# Fitting a helical minibinder to a ferritin-like surface

How do you hold on to a surface where greasy side chains lie among charges of both signs? That is the problem at this largely helical site on a ferritin/DPS domain-containing protein from Methanobrevibacter sp. A binder must cover the nonpolar groups while leaving the neighbouring acids and bases with partners or access to water.

Target sequence: MRISDATYKQMNNLATLCFDANAIFDNLAYNLDYHYYNRIGKIVHLNIAHIMPEWADLITDQMLLLGGRPTRGAIGEYQEDIKDLKDIFYKILETMFNIRKNCSELIETADLNEDDEVRIFGEDFLKLINPFIKQSEEWLNAIEIMSANDLNIHIEEYTNFITK

Starting binder, 88 residues: MSEEEREAMRLLRELSSVANRALDEPGDPAFDLLEEIFYMRRDLHNGEPVEDVAEFVRELLAEAAEDPSLADVHAQMEALFQEYLASQ

Here is the predicted structure of the unmutated complex.
């Protein structure tokens, strides 16, 4: 394969984190729907959780292009009933920061090992992550000044990535 | 949460908003500030023991001051911090 072993392992880890995030966000969407925050829950389900496997596919497609065989790591069980919107939004944002942090580590590893195609891929991948972090931060700030029910009703006014 | 912690959380939220509005490019140094502020906010929200928030913000501002691309971010965050200190 045209990838160093260290960079290959980091790409697999990042893809696994994306699959894990899908599971985290699906569980959060179930909690949102169960607790009658159905408008927020729909967005989390369709526009966040369902995007995570697409991000994983970008990573695995790049690995295959460079002659590395992707493998699937273990993902967590996410069964906790999280009712509070602040807790949910902190969890969303924390998960996105973790993906971004691991993407930055991939870029650094690729740079150190002269895996230039992976370094460029990682930089482009960061462009996908940043809008989700910006959006999640706006939601977290909105819940500090609005009631949970009001935010659910008006969530589209605080949501940019679903306008398309 | 104590009144002091609520005031600190308000400051951190305002600082997060400044960094968040500045995010533009991959590897953006404003993102590093946002991430640092996020972990402090999360720890306060969860009731974790946190260190001196004013000292944390001083270190954050020193970091921002070292990067010329963050000059506007630094100026906005400094103004918010001075308002916070004046209200204490």
């Amino acid at each position: 394969m045209r990838i160093s072993d260290a960079t290959y392992k980091q790409m697999n880890n990042l893809a696994t984190l994306c699959f894990d995030a899908n599971a985290i966000f699906d569980n959060l969407a179930y909690n949102l729907d169960y607790h009658y925050y159905n408008r927020i829950g729909k967005i989390v389900h369709l526009n966040i959780a369902h995007i995570m496997p697409e991000w994983a596919d970008l990573i695995t497609d790049q690995m295959l292009l460079l002659g590395g065989r992707p493998t699937r790591g273990a993902i967590g069980e996410y069964q906790e009933d999280i009712k509070d919107l602040k807790d949910i939004f902190y969890k969303i944002l924390e998960t996105m920061f973790n993906i971004r942090k691991n993407c930055s580590e991939l870029i650094e590893t690729a740079d150190l090992n002269e895996d230039d195609e992976v370094r460029i891929f990682g930089e482009d991948f960061l462009k996908l992550i940043n809008p989700f972090i910006k959006q999640s931060e706006e939601w977290l700030n909105a819940i500090e000044i609005m009631s949970a029910n009001d935010l659910n009703i008006h969530i589209e006014e605080y949501t940019n990535f679903i306008t398309k | 949460m104590s009144e002091e912690e609520r005031e600190a959380m308000r400051l951190l939220r305002e600082l997060s908003s400044v960094a968040n509005r500045a995010l533009d490019e991959p590897g953006d140094p404003a993102f590093d500030l946002l991430e640092e502020i996020f972990y402090m906010r999360r720890d306060l929200h969860n009731g974790e023991p946190v260190e001196d928030v004013a000292e944390f913000v001083r270190e954050l501002l020193a970091e921002a001051a070292e990067d010329p691309s963050l000059a506007d971010v630094h100026a906005q965050m400094e103004a918010l911090f001075q308002e916070y200190l004046a209200s204490q």

Every structure and outcome here comes from computation, and none has been measured in an experiment.

The binder's helix 2 lies along the target's Y90, L93 and F97, while its helix 1 faces the stretch around the target's K134, E137, N141 and E144. All mutations are in the binder, and each mutant is compared with the parent, the best design up to that point.

## Along helix 2

Q: What does H45->L do at the end of helix 2?

A: Predicted binding is much weaker. The histidine rests against the target's K86 and Y90 and hydrogen-bonds to its D87, whereas leucine keeps only Y90. This charged corner appears to need a polar partner.

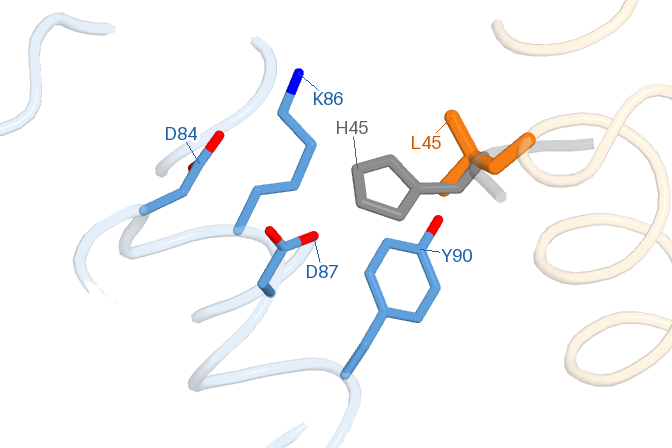
H45->L near target D84, K86, D87 and Y90, with the old side chain gray, the new one orange and target residues blue. Throughout, dashed lines are the polar contacts of just the one model drawn; the text follows the consensus of the predictions, so the two can differ.

Q: How does F31->M + F38->A + R42->K fare in the same helix?

A: It scores far below the parent, and the model cannot place it reliably. In the parent, F31 covers the target's F97 and R100, F38 nestles among its Y90, L93, E94 and F97, and R42 forms a salt bridge with its E94. Removing both rings probably strips away much of the nonpolar contact, though the mutations cannot be judged separately.

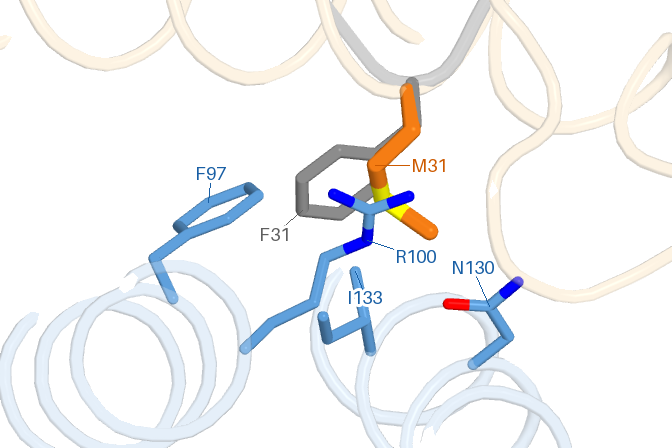
F31->M in superimposed designs, with target F97, R100, N130 and I133.

## Helix 1 and the rim

Q: What happens with S17->V in helix 1?

A: The prediction is essentially unchanged, and the parent stays. Serine and valine both just graze the target's N141, so the extra nonpolar bulk seems to have little to work with. Losing the contact between binder P26 and target E123 carries no evident cost.

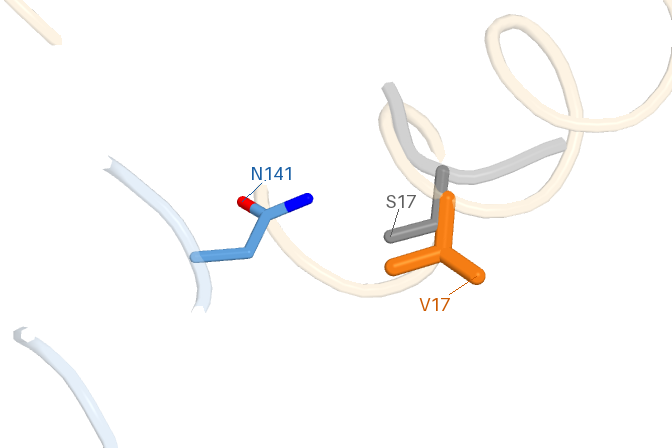
S17->V beside target N141.

Q: And M9->R + H45->R + E48->L, spanning helix 1, helix 2 and a loop?

A: This mutant comes out ahead in the prediction and becomes the parent. R45 keeps the contacts with target K86 and Y90 and forms salt bridges with target D84 and D87. A long, positive side chain suits those acids, despite the like charge of K86 nearby.

Position 9 trades a faint touch on target Y90 for one on E144, and loop position 48 has no lasting contact either way. Binder S16 and N20 also gain hydrogen bonds to target E137, and binder R41 reaches target Y90. R45 is the most plausible contributor, but it is not tested alone.

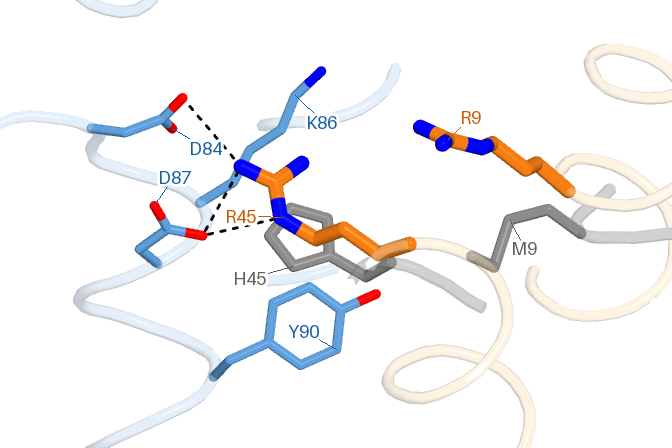
H45->R and M9->R, with target D84, K86, D87 and Y90.

Q: Where does P26->S + F38->Y, in helices 1 and 2, land?

A: The modelled interface deteriorates. Tyrosine keeps the phenylalanine's neighbours and adds a hydrogen bond to target E94, while serine gives up the proline's contacts with target L126 and K127. Binder D24 gains polar links to target N130 and K134, but binder N20 loses hydrogen bonds to K134 and binder R41 leaves target Y90. With such mixed changes, the cause is unclear.

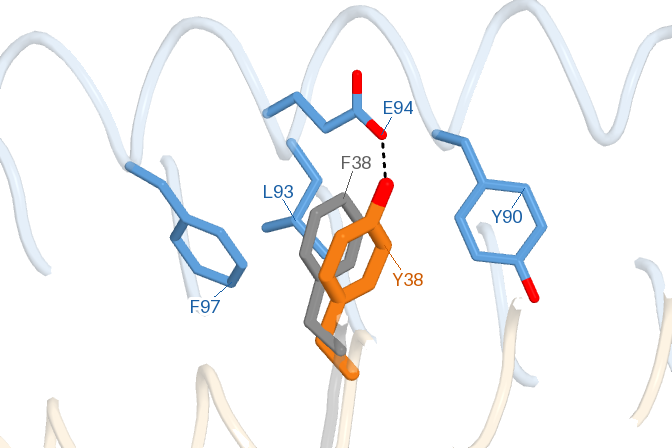
F38->Y among target Y90, L93, E94 and F97.

Q: What comes of R21->D + E55->A, in helices 1 and 3?

A: The pair is expected to enhance affinity and is carried forward. Position 21 only brushes target K134 before and after, and position 55 makes no sustained contact. Replacing a positive charge with a negative one near that lysine may help. So may new contacts elsewhere, with binder L23 meeting target I133 and binder F31 and E35 meeting target K101. Neither mutation can claim the gain alone.

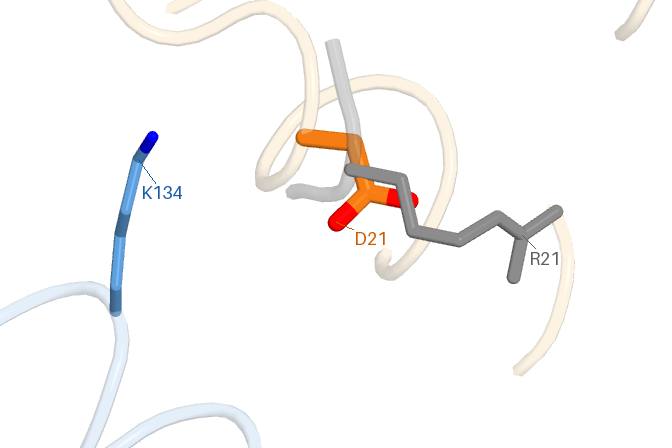
R21->D near target K134.

Q: How does L23->F + R42->N, in helices 1 and 2, compare?

A: It scores below the parent. Phenylalanine sits against target N130, I133 and K134 as leucine does, adding a backbone hydrogen bond to K134. Asparagine still touches target Y90 but, being short and neutral, cannot keep the salt bridge to E94. Binder R13 also loses its salt bridge to target E144, and binder S17 and N20 their hydrogen bonds to target E137. These losses may outweigh the contacts gained.

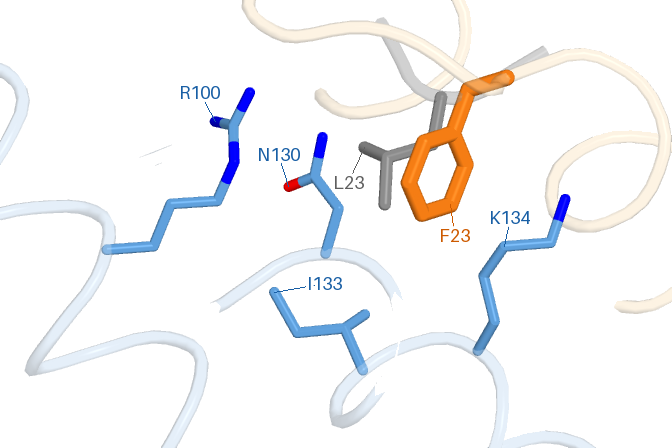
L23->F with target R100, N130, I133 and K134.

Q: What about R13->D + S16->Q, both in helix 1?

A: The mutant falls far behind in the prediction, with no dependable bound arrangement. In the parent, R13 lies against target N141 and pairs with E144, while S16 hydrogen-bonds to target E137. Aspartate would bring a negative charge toward these acids and glutamine might crowd the serine's space, so either could contribute.

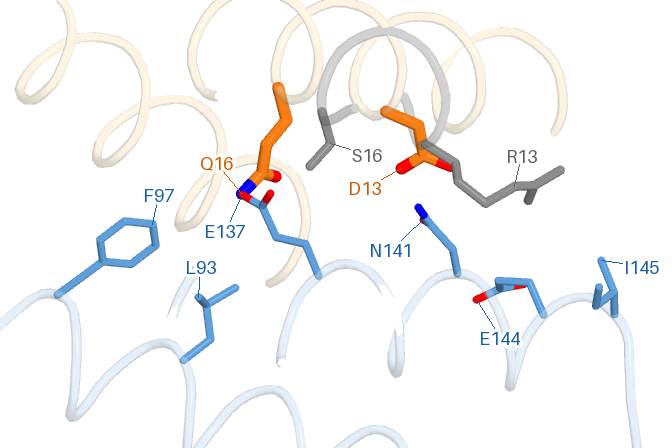
R13->D and S16->Q, with target residues including E137, N141, E144 and I145.

Q: Does the charge reversal E66->R in helix 3 matter?

A: It scores about level with the parent and is not kept. Neither side chain engages the target consistently, which probably explains the indifference.

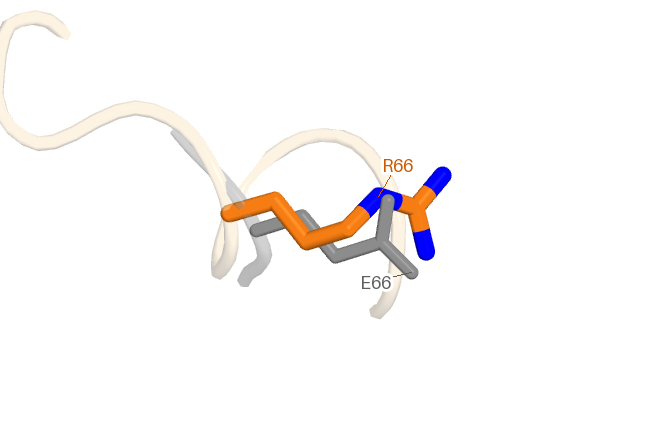
E66->R, with no target residue close enough to be drawn.

Q: What does P26->V do at the end of helix 1?

A: Predicted binding is stronger, making this the new parent. The proline touches target L126, whereas valine has no persistent partner. Binder D24 gains a hydrogen bond to target N130, and binder L23 slips away from target K134.

The contacts do not really explain the gain. Replacing proline may relax the backbone, but serine here was part of a mutant that scored lower, so removing proline is no guarantee.

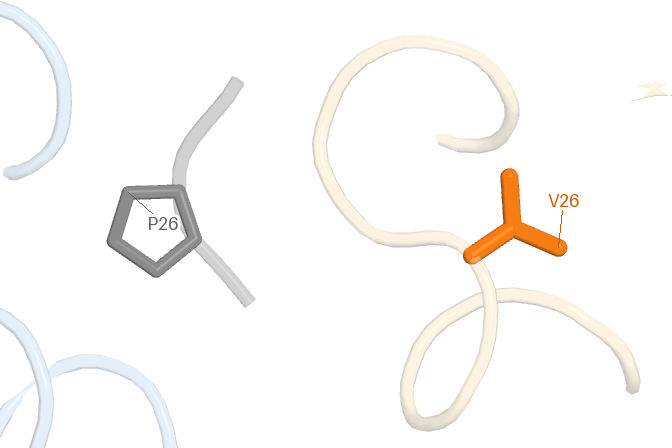
P26->V in superimposed designs, with no target residue close enough to be drawn.

## Across the aromatic patch and its acidic neighbours

Q: What is the effect of F31->Q + R41->N + R45->H in helix 2?

A: The modelled interface deteriorates sharply. Glutamine holds on to target F97 and R100 but loses the ring's reach to K101 and I133. In the parent, R41 lies against target Y90 and L140, hydrogen-bonds to N141 and pairs with E144, whereas asparagine merely skims Y90. Histidine at 45 trades the salt bridges to target D84 and D87 for a hydrogen bond to D87. The damage may well be shared.

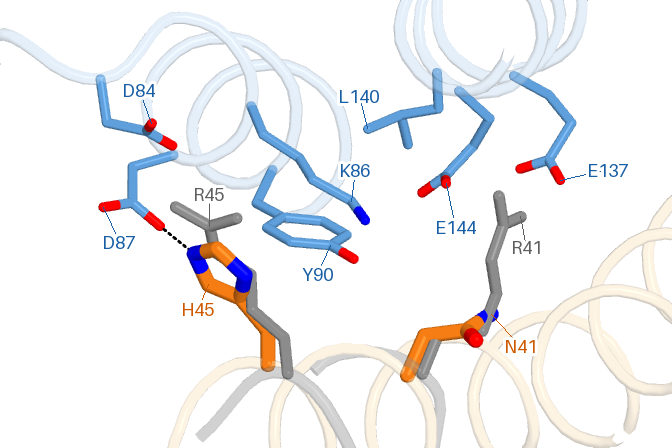
R45->H and R41->N, with target D84, K86, D87, Y90, E137, L140 and E144.

Q: How does R13->N + R42->M, one in each contacting helix, turn out?

A: It is expected to reduce affinity. N13 still touches target N141 and M42 still touches target Y90, but the salt bridges to target E144 and E94 are gone. Binder S17 and N20 also lose hydrogen bonds to target E137. Contact without the matching charge seems a poor substitute.

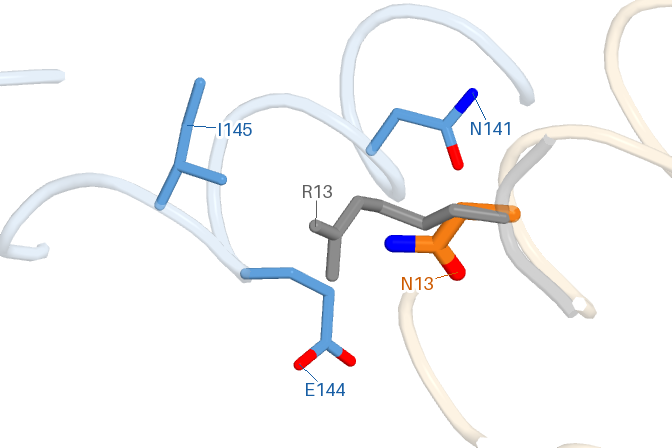
R13->N beside target N141, E144 and I145.

Q: And S16->K + F31->L, again across helices 1 and 2?

A: This mutant scores far below the parent, and its position on the target is uncertain. Lysine might look like a partner for target E137, but it is much longer than the serine that hydrogen-bonds there. Leucine stays nonpolar but lacks the flat ring that spans target F97, R100, K101 and I133. Either mismatch could be responsible.

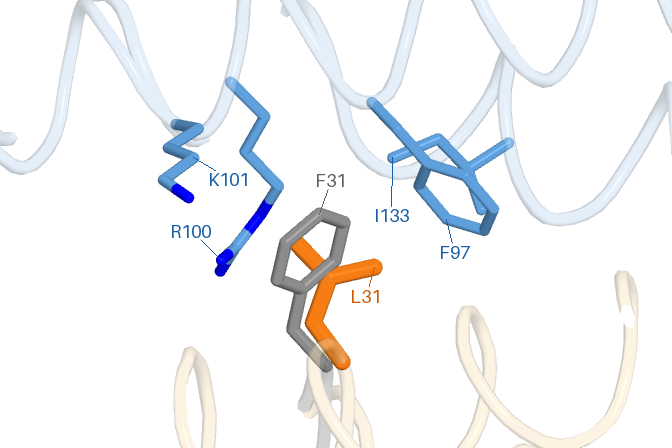
F31->L with target F97, R100, K101 and I133.

Q: What does R41->M do by itself in helix 2?

A: Predicted binding is far weaker, and the model settles on no trustworthy complex. Methionine could in principle mimic the arginine's stem against target Y90 and L140, but it cannot replace the charged tip that engages N141 and E144. Since this mutation stands alone, it is direct evidence that the prediction depends on R41.

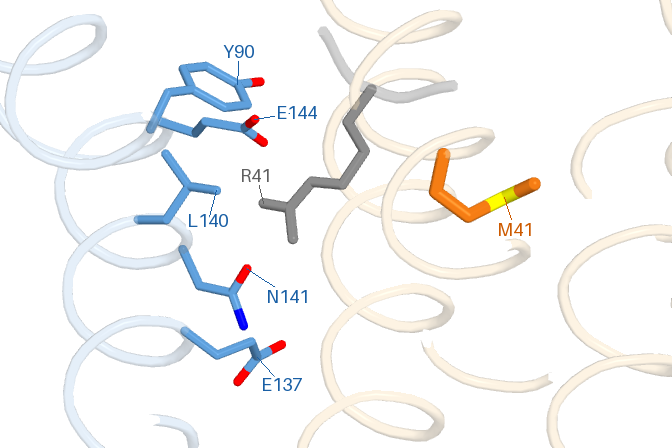
R41->M in superimposed designs, with target Y90, E137, L140, N141 and E144.

Q: Where does S16->A + F31->R + R42->K, in helices 1 and 2, fall?

A: It comes out far behind in the prediction. Alanine has no hydroxyl to offer target E137, and binder S17 and N20 lose their hydrogen bonds to that acid too. R31 still lies on target F97 and R100, but brings a positive charge close to R100 and gives up K101 and I133. K42 preserves the salt bridge to target E94 while losing Y90. Repulsion and lost bonding probably both contribute.

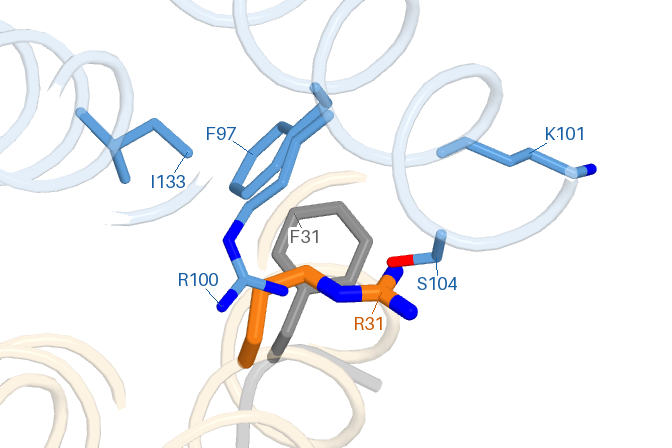
F31->R with target F97, R100, K101, S104 and I133.

Q: What follows from L23->N + R41->P + R42->L, in the same two helices?

A: Affinity is expected to drop steeply. N23 makes hydrogen bonds to target R100 and N130 but abandons the leucine's contact with I133. P41 retains only a glancing touch on target Y90, and proline may also distort the helix. L42 keeps Y90 without the salt bridge to target E94. Given the result for R41->M, losing R41 could account for much of the decline.

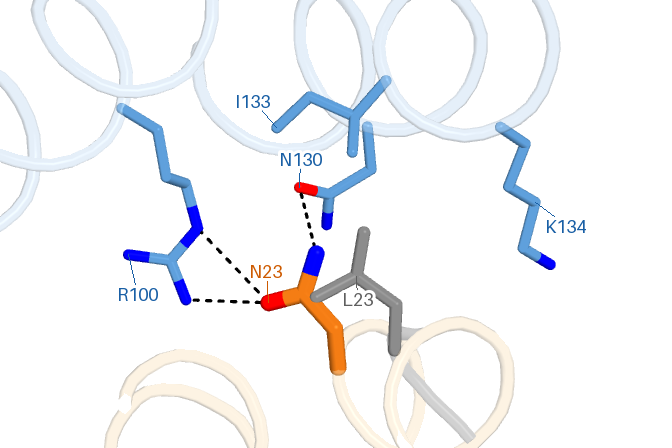
L23->N with target R100, N130, I133 and K134.

## What this target wants

The best design carries M9->R + R21->D + P26->V + H45->R + E48->L + E55->A. It scores far above the start, and its interface is predicted with confidence.

Final binder: MSEEEREARRLLRELSSVANDALDEVGDPAFDLLEEIFYMRRDLRNGLPVEDVAAFVRELLAEAAEDPSLADVHAQMEALFQEYLASQ

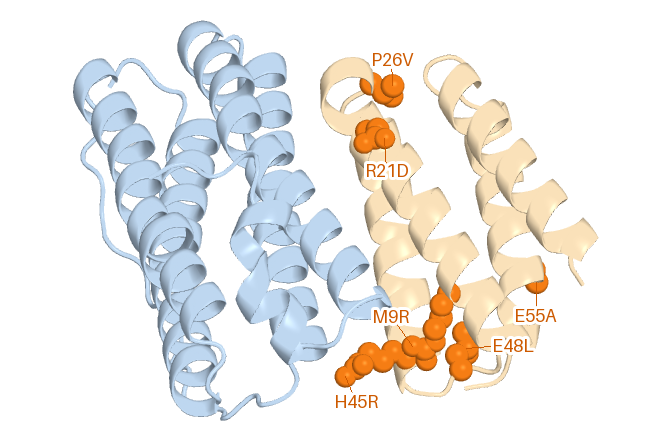
The final complex, with the target pale blue, the binder pale orange and side chains that differ from the start as orange spheres.

The predictions favor a nonpolar centre bordered by matched charges. Binder F31 and F38 cover the target's patch around Y90, L93 and F97, with L34 between them and L23 reaching target I133. Every mutant that replaces either phenylalanine scores lower, though always alongside other mutations.

Around that centre, the predictions favor arginines facing the target's acids: binder R41 and R13 toward E144, R42 toward E94, and R45 toward D84 and D87. The clearest evidence is at positions 41 and 45, where a single nonpolar substitution is very costly. Small polar side chains at binder S16 and N20 suit target E137, while binder D24, D28 and E35 pair with target K134, R100 and K101, respectively. Valine is favored over proline at binder position 26, for reasons the contacts leave open.

The predictions argue against neutralizing or reversing the charges on those arginines, giving up the phenylalanine rings, enlarging binder S16 or removing its hydroxyl, and placing a positive charge against target R100.